A minibinder against a bacterial prophage protein

The starting design is a helical minibinder of 94 residues that rests its second helix and its N-terminal loop against the target, a bacterial prophage protein. All structures here are predicted, and each verdict on binding is computed from their interfaces rather than measured.

Target sequence: MLAGFNNNIVYRNDTYHVQTENGGPTNPVISTVIYRKGAVVASKKLPYADIMKDESADDTVKQLMENQHKNMIKALMSGRLNV

Starting design: MRVDNLHDPEEERQYIRESMEELRRIYDELKAAGASSEEVRRRIRRAFRRVVLVLKTMDLRVSGELDEVSRRLERPEDIDVVFEEALAVLERLL

This is the structural model for those sequences.
């Protein structure tokens, strides 16, 4: 299990749980899901299999996870997700 | 639900400008060092793929032109020609 990112975000009086995970070598997809009251209200998947053989792939995947996680939170906080 | 509107146009454009500058710096440094065409291609391919993936984290609708350039960087084409096309594709997104 690779390290992931998790945050609870309060937006317009609701609490959202934002979770980003890496499926690892057997499922090379970065997945971000936002929950409200146990239901998925947004998700994004980024496949990265094509860069797995690059020498710096692990660092690149970590940066992609951070970027996607932060961008999903920004979209939530800016009202761009229409939740 | 997929989220297609994470896009911030100014953040996207700034990243594209910075990426074009970095790609040109890498290319110029490799040429000045006498790197082989294969070494130049490998390094540019890696840098360009990272740019494409980062743009995808911004939920940018990545054009098929970017994916096609990535495929050309996998092949033994004239790297100088493909490199200039890579920059041209990025510039069209500004």
């Amino acid at each position: 299990m690779l390290a992931g990112f998790n945050n609870n975000i309060v937006y317009r009086n609701d609490t959202y749980h934002v979770q980003t995970e890496n499926g690892g070598p057997t499922n090379p997809v970065i997945s971000t899901v936002i929950y409200r009251k146990g239901a998925v209200v947004a998700s994004k998947k980024l496949p990265y299999a094509d860069i797995m053989k690059d020498e710096s792939a692990d660092d690149t995947v970590k940066q992609l996870m951070e970027n996607q996680h932060k961008n999903m939170i920004k979209a939530l906080m800016s009202g761009r997700l229409n939740v | 639900m997929r989220v297609d509107n994470l896009h911030d146009p100014e953040e996207e454009r700034q990243y594209i400008r910075e990426s074009m500058e970095e790609l040109r710096r890498i290319y110029d440094e490799l040429k000045a060092a006498g790197a082989s065409s294969e070494e130049v291609r490998r390094r540019i391919r890696r840098a360009f793929r990272r740019v494409v993936l980062v743009l995808k984290t911004m939920d940018l609708r990545v054009s098929g032109e970017l994916d096609e350039v990535s495929r050309r960087l996998e092949r033994p084409e004239d790297i100088d020609v493909v490199f200039e096309e890579a920059l041209a594709v990025l510039e069209r997104l500004l």

Along the binder's second helix, Arg45 and Arg49 form salt bridges with target Asp54 and Asp50, Leu53 lies against target Ile51 and Leu64, and Lys56 and Thr57 make backbone hydrogen bonds to target Lys44 and Asn71. From the N-terminal loop, binder Leu6 meets target Lys44, Met72 and Ala75.

The first variant combines Leu53Val and Lys56Tyr in the second helix. Leu53 covers target Ile51 and Leu64, while Lys56 lies along target Leu46 as well as bonding to Lys44. Against the target, this variant is predicted to perform far worse than the running best, at this point the starting design. No reliable bound arrangement emerges. Valine may be too short for the hydrophobic patch, or tyrosine too bulky for its place, but the effects cannot be separated.

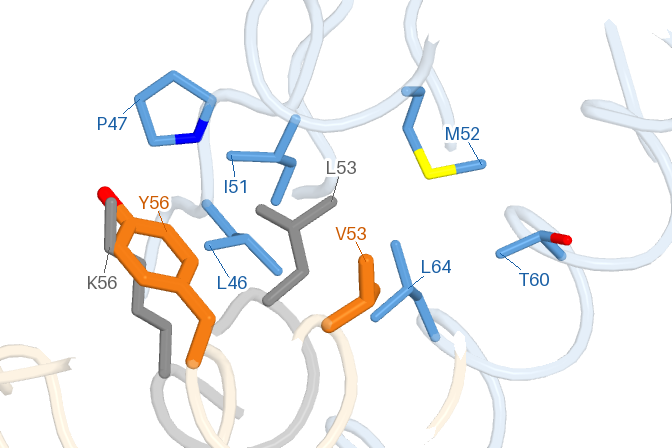
Leu53Val and Lys56Tyr, with old side chains in gray, new ones in orange, and target residues including Leu46, Ile51 and Leu64 in blue. Dashes in these pictures mark polar contacts in a single prediction; the description keeps to bonds found in a majority of the models.

Next come two loop mutations, Val3Thr and Asp59Glu. Val3 touches target Ala42, Met72 and Leu81, and Asp59 forms a salt bridge with target Lys44. Predicted binding after these mutations is on par with that of the running best, which stays in place. Thr3 has no lasting contact, and Glu59 leans on target Lys44 without the salt bridge, suggesting that neither original interaction is essential.

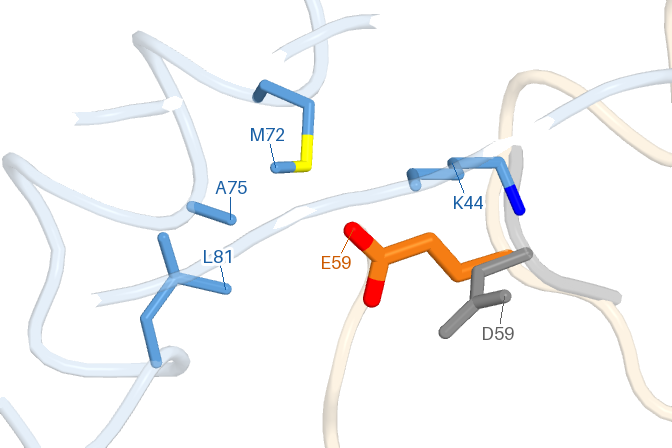
Asp59Glu with target Lys44, Met72, Ala75 and Leu81.

Arg2Glu and His7Phe alter the N-terminal loop, where Arg2 grazes target Ser43 and His7 grazes target Arg80. The pair leaves the design an about equally good binder in the prediction and is not kept. Glu2 makes no regular contact, Phe7 rests on target Lys74 and Arg80, and binder Arg50 gains a hydrogen bond to target Thr60. Added contacts need not improve a design.

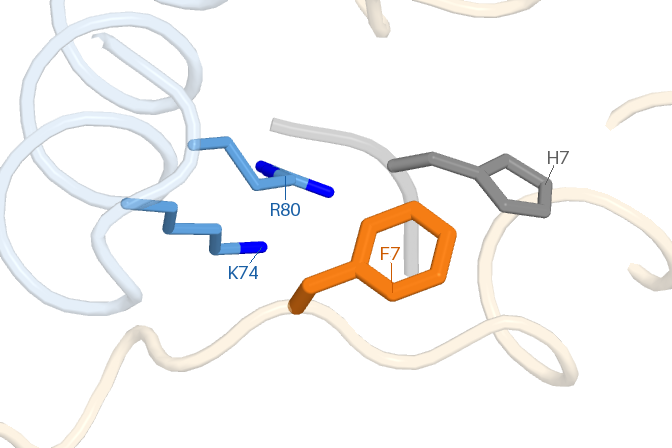
His7Phe with target Lys74 and Arg80, the old binder laid onto the new pose.

Asn5Leu replaces a residue of the same loop that only brushes target Arg80. This variant is expected to perform on par with the running best and is set aside. Leu5 makes a backbone hydrogen bond to target Arg80, an interaction that does not use its hydrophobic side chain.

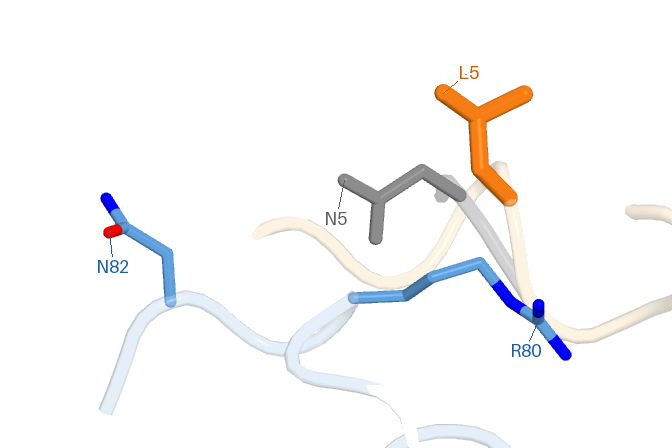
Asn5Leu with target Arg80 and Asn82.

Met1Tyr comes together with Arg50Ser. Met1 pairs backbone to backbone with target Ser43, while Arg50, in the second helix, touches target Thr60 and hydrogen-bonds to Gln63. Computed binding is worse than that of the running best, and the binder can no longer be placed with confidence. Serine probably lacks the reach of arginine, though the new ring at the terminus could also be responsible.

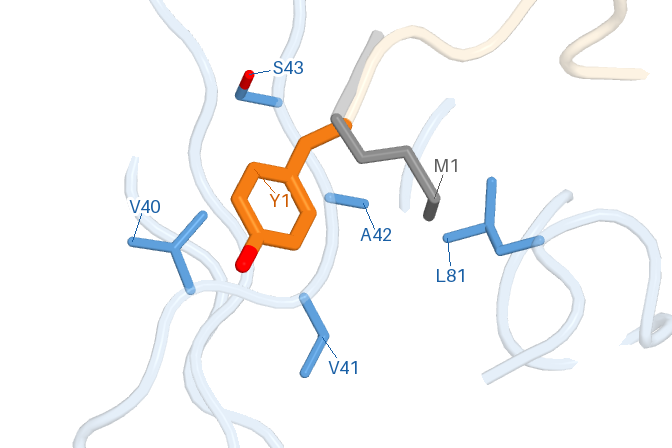
Met1Tyr with target Val40, Val41, Ala42, Ser43 and Leu81.

Arg2Glu returns, now with Leu60Asp in the loop after the second helix. Arg2 skims target Ser43, and Leu60 has no stable partner on the target. These mutations leave the design a stronger predicted binder, and it becomes the running best. Glu2 still only skims Ser43, whereas Asp60 forms a salt bridge with target Lys44. A polar residue plausibly suits the surroundings of that lysine better than leucine does, although neither mutation is tested alone.

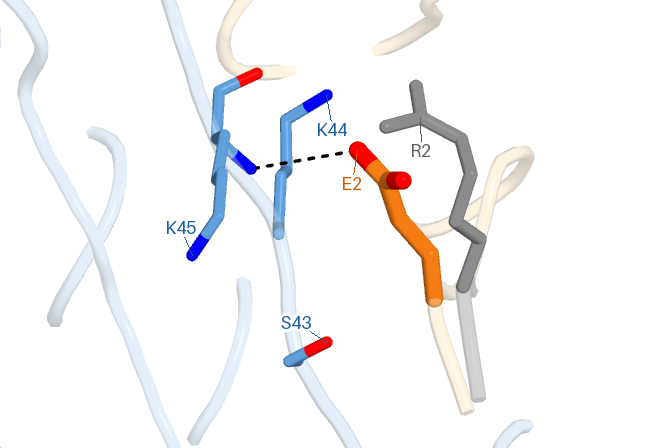
Arg2Glu with target Ser43, Lys44 and Lys45.

On this background, His7Val and Asp8Pro replace two loop residues that each lightly touch target Arg80. The variant is modelled to perform better than the running best, and both mutations carry forward. Val7 settles against target Asn71, and Pro8 just reaches target Lys74 and Arg80. Valine may fit neatly against the target helix, and proline may stiffen the loop, so either could account for the gain.

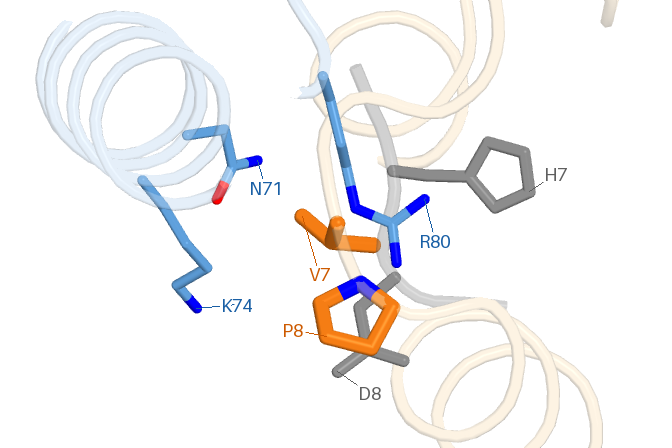
His7Val and Asp8Pro with target Asn71, Lys74 and Arg80.

Leu53Tyr and Val54Met enlarge neighbours in the second helix. Leu53 now contacts target Leu46, Ile51 and Leu64, while Val54 grazes target Leu64 and Asn67. Predicted binding is on par with that of the running best, so neither is retained. Tyr53 keeps the leucine's partners, adds target Tyr48 and Asp50, and hydrogen-bonds to the latter, while Met54 sits more fully on Leu64 and Asn67. Nearby, binder Arg49 stops resting on target Asp50 and gains a salt bridge with Asp54. The patch seems to accept larger, mostly hydrophobic side chains without rewarding them.

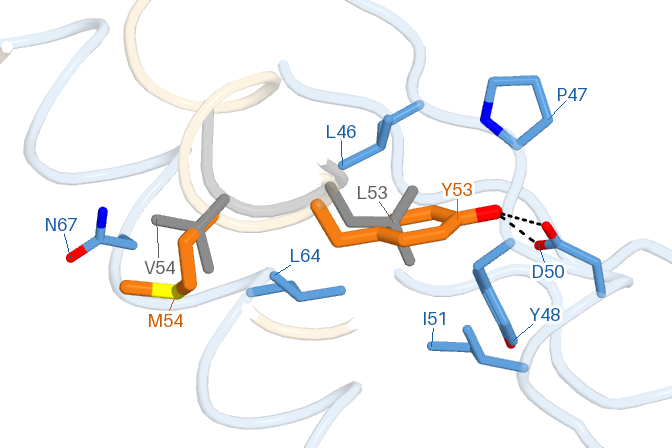
Leu53Tyr and Val54Met with target residues including Tyr48, Asp50, Ile51, Leu64 and Asn67.

Ile44Val trims a second-helix residue that has no consistent contact with the target. It leaves the design an about equally good binder by computation, and the running best stands. Valine makes no such contact either, as one might expect of a conservative change outside the interface.

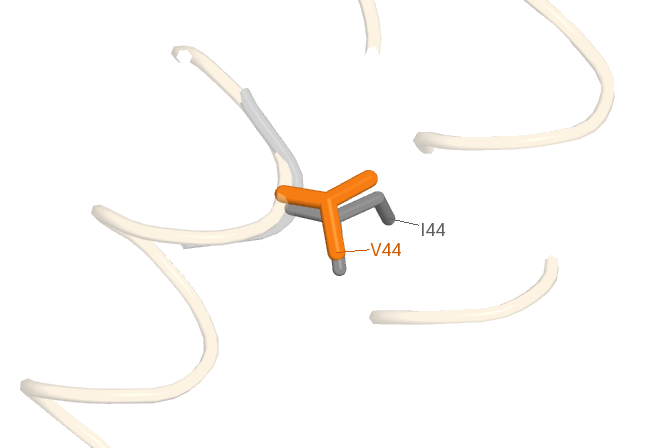
Ile44Val, with no target residue near enough to draw.

Val7Gln and Asp60Ile revisit the two loops, where Val7 touches target Asn71 and Asp60 pairs with target Lys44. This variant is predicted to perform worse than the running best. Neither new residue holds a contact, the binder shifts, and its Leu6 leaves target Lys44, Met72 and Ala75, although binder Asp59 finds a salt bridge with target Arg80. Unseating Leu6 may be the real cost, and either mutation could cause it.

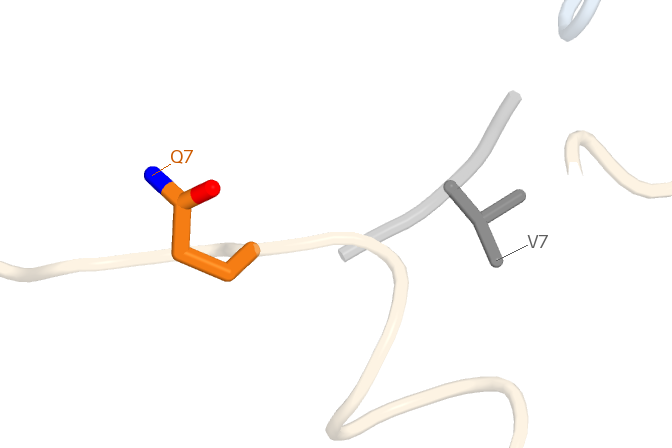
Val7Gln, the old binder laid onto the new pose, with no target residue near enough to draw.

Glu29Gly and Asp60Ser change, respectively, a first-helix residue outside the interface and the salt-bridge partner of target Lys44. Modelled binding is on par with that of the running best, which is unchanged. Ser60 only brushes the lysine, and binder Val3 picks up target Met72. The salt bridge therefore looks dispensable, and polarity may matter more than charge at position 60.

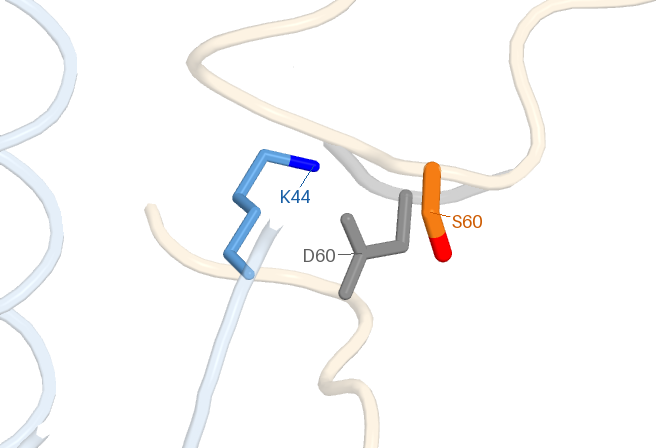
Asp60Ser with target Lys44.

Glu11Lys is paired with Lys56Val. Glu11, in the first helix, forms a salt bridge with target Lys74, and Lys56 contacts target Lys44 and Leu46. The mutations leave the design a far weaker predicted binder, with no dependable bound structure. Lys11 would face a like charge, while valine is short and less suited to a helix. Both variants that replace Lys56 fare very poorly, but each carries a second suspect.

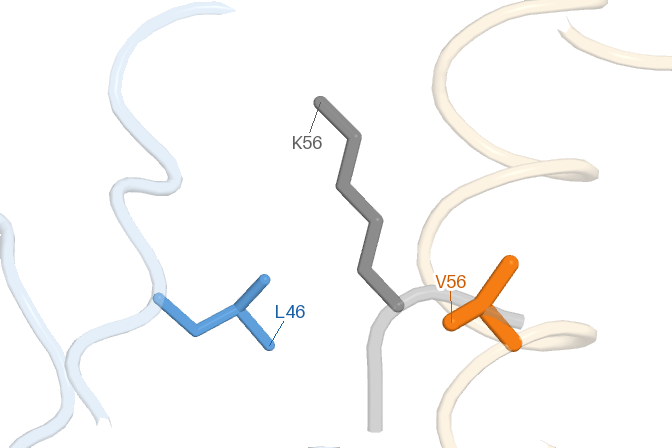
Lys56Val with target Leu46.

Met1Ser changes the terminal residue, which in the running best no longer holds a contact with the target. The variant is computed to perform better than the running best and takes its place. Ser1 has no persistent partner either, but binder Val7 now also rests on target Lys74. The benefit is presumably indirect, perhaps through how the loop settles, since the serine has no contacts to explain it.

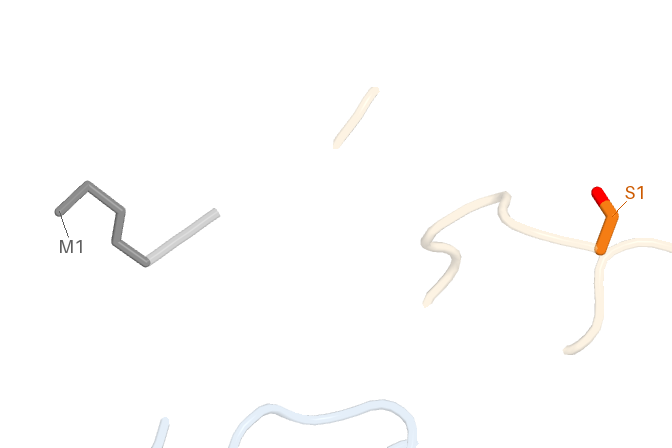
Met1Ser, the old binder laid onto the new pose, with no target residue near enough to draw.

Glu12Val and Arg46Ala fall in the first and second helices. Glu12 has no regular target partner, and Arg46 lies against target Asp54. Expected binding is worse than that of the running best. Ala46 still touches Asp54, but binder Arg45 loses its salt bridge there, and binder Arg49 moves its own from target Asp50 to Asp54. Binder Val7 also loses target Lys74. Removing a positive charge may unsettle the pairing with this acidic patch, though Glu12Val could contribute.

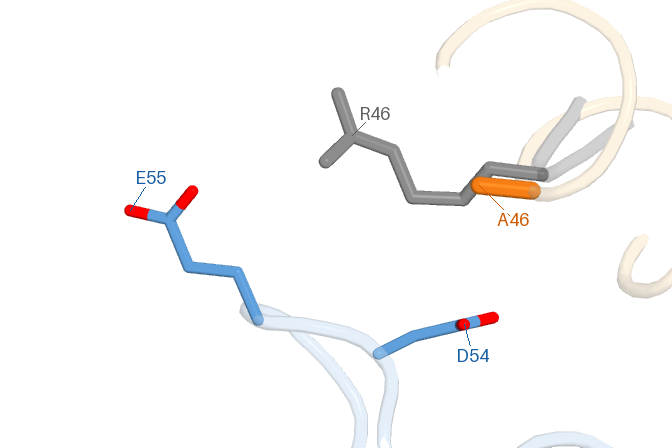
Arg46Ala with target Asp54 and Glu55.

Leu6Tyr and Val7Thr alter adjacent loop residues. Leu6 sits among target Lys44, Met72 and Ala75, and Val7 against target Asn71 and Lys74. This variant is predicted to perform far worse than the running best. Neither replacement stays in contact, and binder Thr57 loses a hydrogen bond to target Asn71. Tyrosine may be too large for the leucine's site, and threonine may be too polar for the valine's.

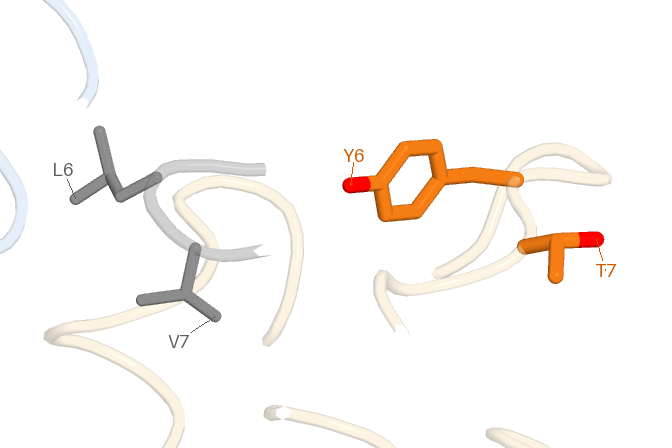
Leu6Tyr and Val7Thr, the old binder laid onto the new pose, with no target residue near enough to draw.

Leu6Asp comes with Glu74Leu. Leu6 has the partners just described, while binder Glu74, in the third helix, has none on the target. The pair leaves the design a far weaker binder in the model. Asp6 trades the leucine's contacts for a backbone hydrogen bond to target Arg80, and Leu74 stays out of the interface. Binder Val7 loses target Lys74, and binder Thr57 again loses a hydrogen bond to target Asn71. A charged group probably cannot occupy the largely nonpolar site, although the mutation at position 6 is not isolated.

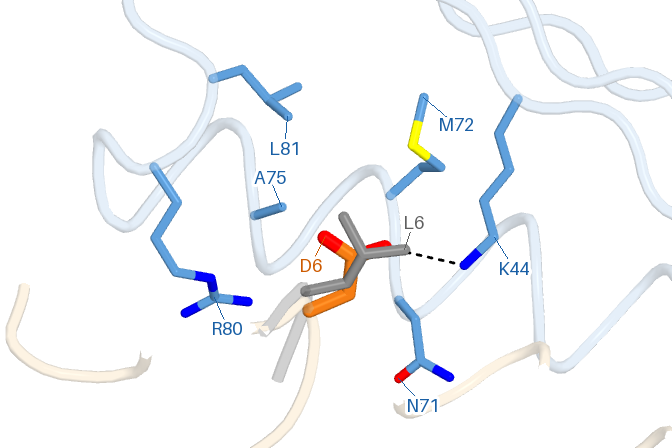
Leu6Asp with target residues including Lys44, Met72, Ala75 and Arg80.

The best design overall carries Met1Ser, Arg2Glu, His7Val, Asp8Pro and Leu60Asp. It is predicted to bind far better than the start, with a confidently modelled interface.

Final design: SEVDNLVPPEEERQYIRESMEELRRIYDELKAAGASSEEVRRRIRRAFRRVVLVLKTMDDRVSGELDEVSRRLERPEDIDVVFEEALAVLERLL

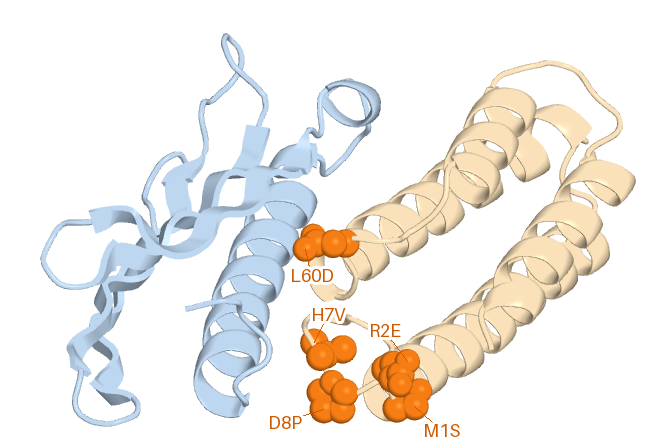
The final complex, with the target in pale blue, the binder in pale orange and side chains that differ from the start as orange spheres.

For this target, the predictions favor compact hydrophobic residues in the binder's N-terminal loop: leucine at position 6 against target Lys44, Met72 and Ala75, and valine at 7 against target Asn71 and Lys74. Along the second helix, they favor arginines at 45, 46 and 49 facing target Asp50 and Asp54, and another at 50 reaching target Thr60 and Gln63. They also favor leucine or a larger side chain such as tyrosine at 53 over target Leu46, Ile51 and Leu64, lysine at 56 along target Leu46, and threonine at 57 bonded to target Asn71, though that threonine is never varied. Around the edges, they favor serine over methionine at 1, glutamate at 11 opposite target Lys74, and a small polar residue at 60 near target Lys44. Most of this evidence comes from paired mutations, but it argues against a bulky or charged residue at 6, a polar one at 7, a positive charge at 11, a hydrophobic residue at 60, and replacing the long basic side chains of the second helix.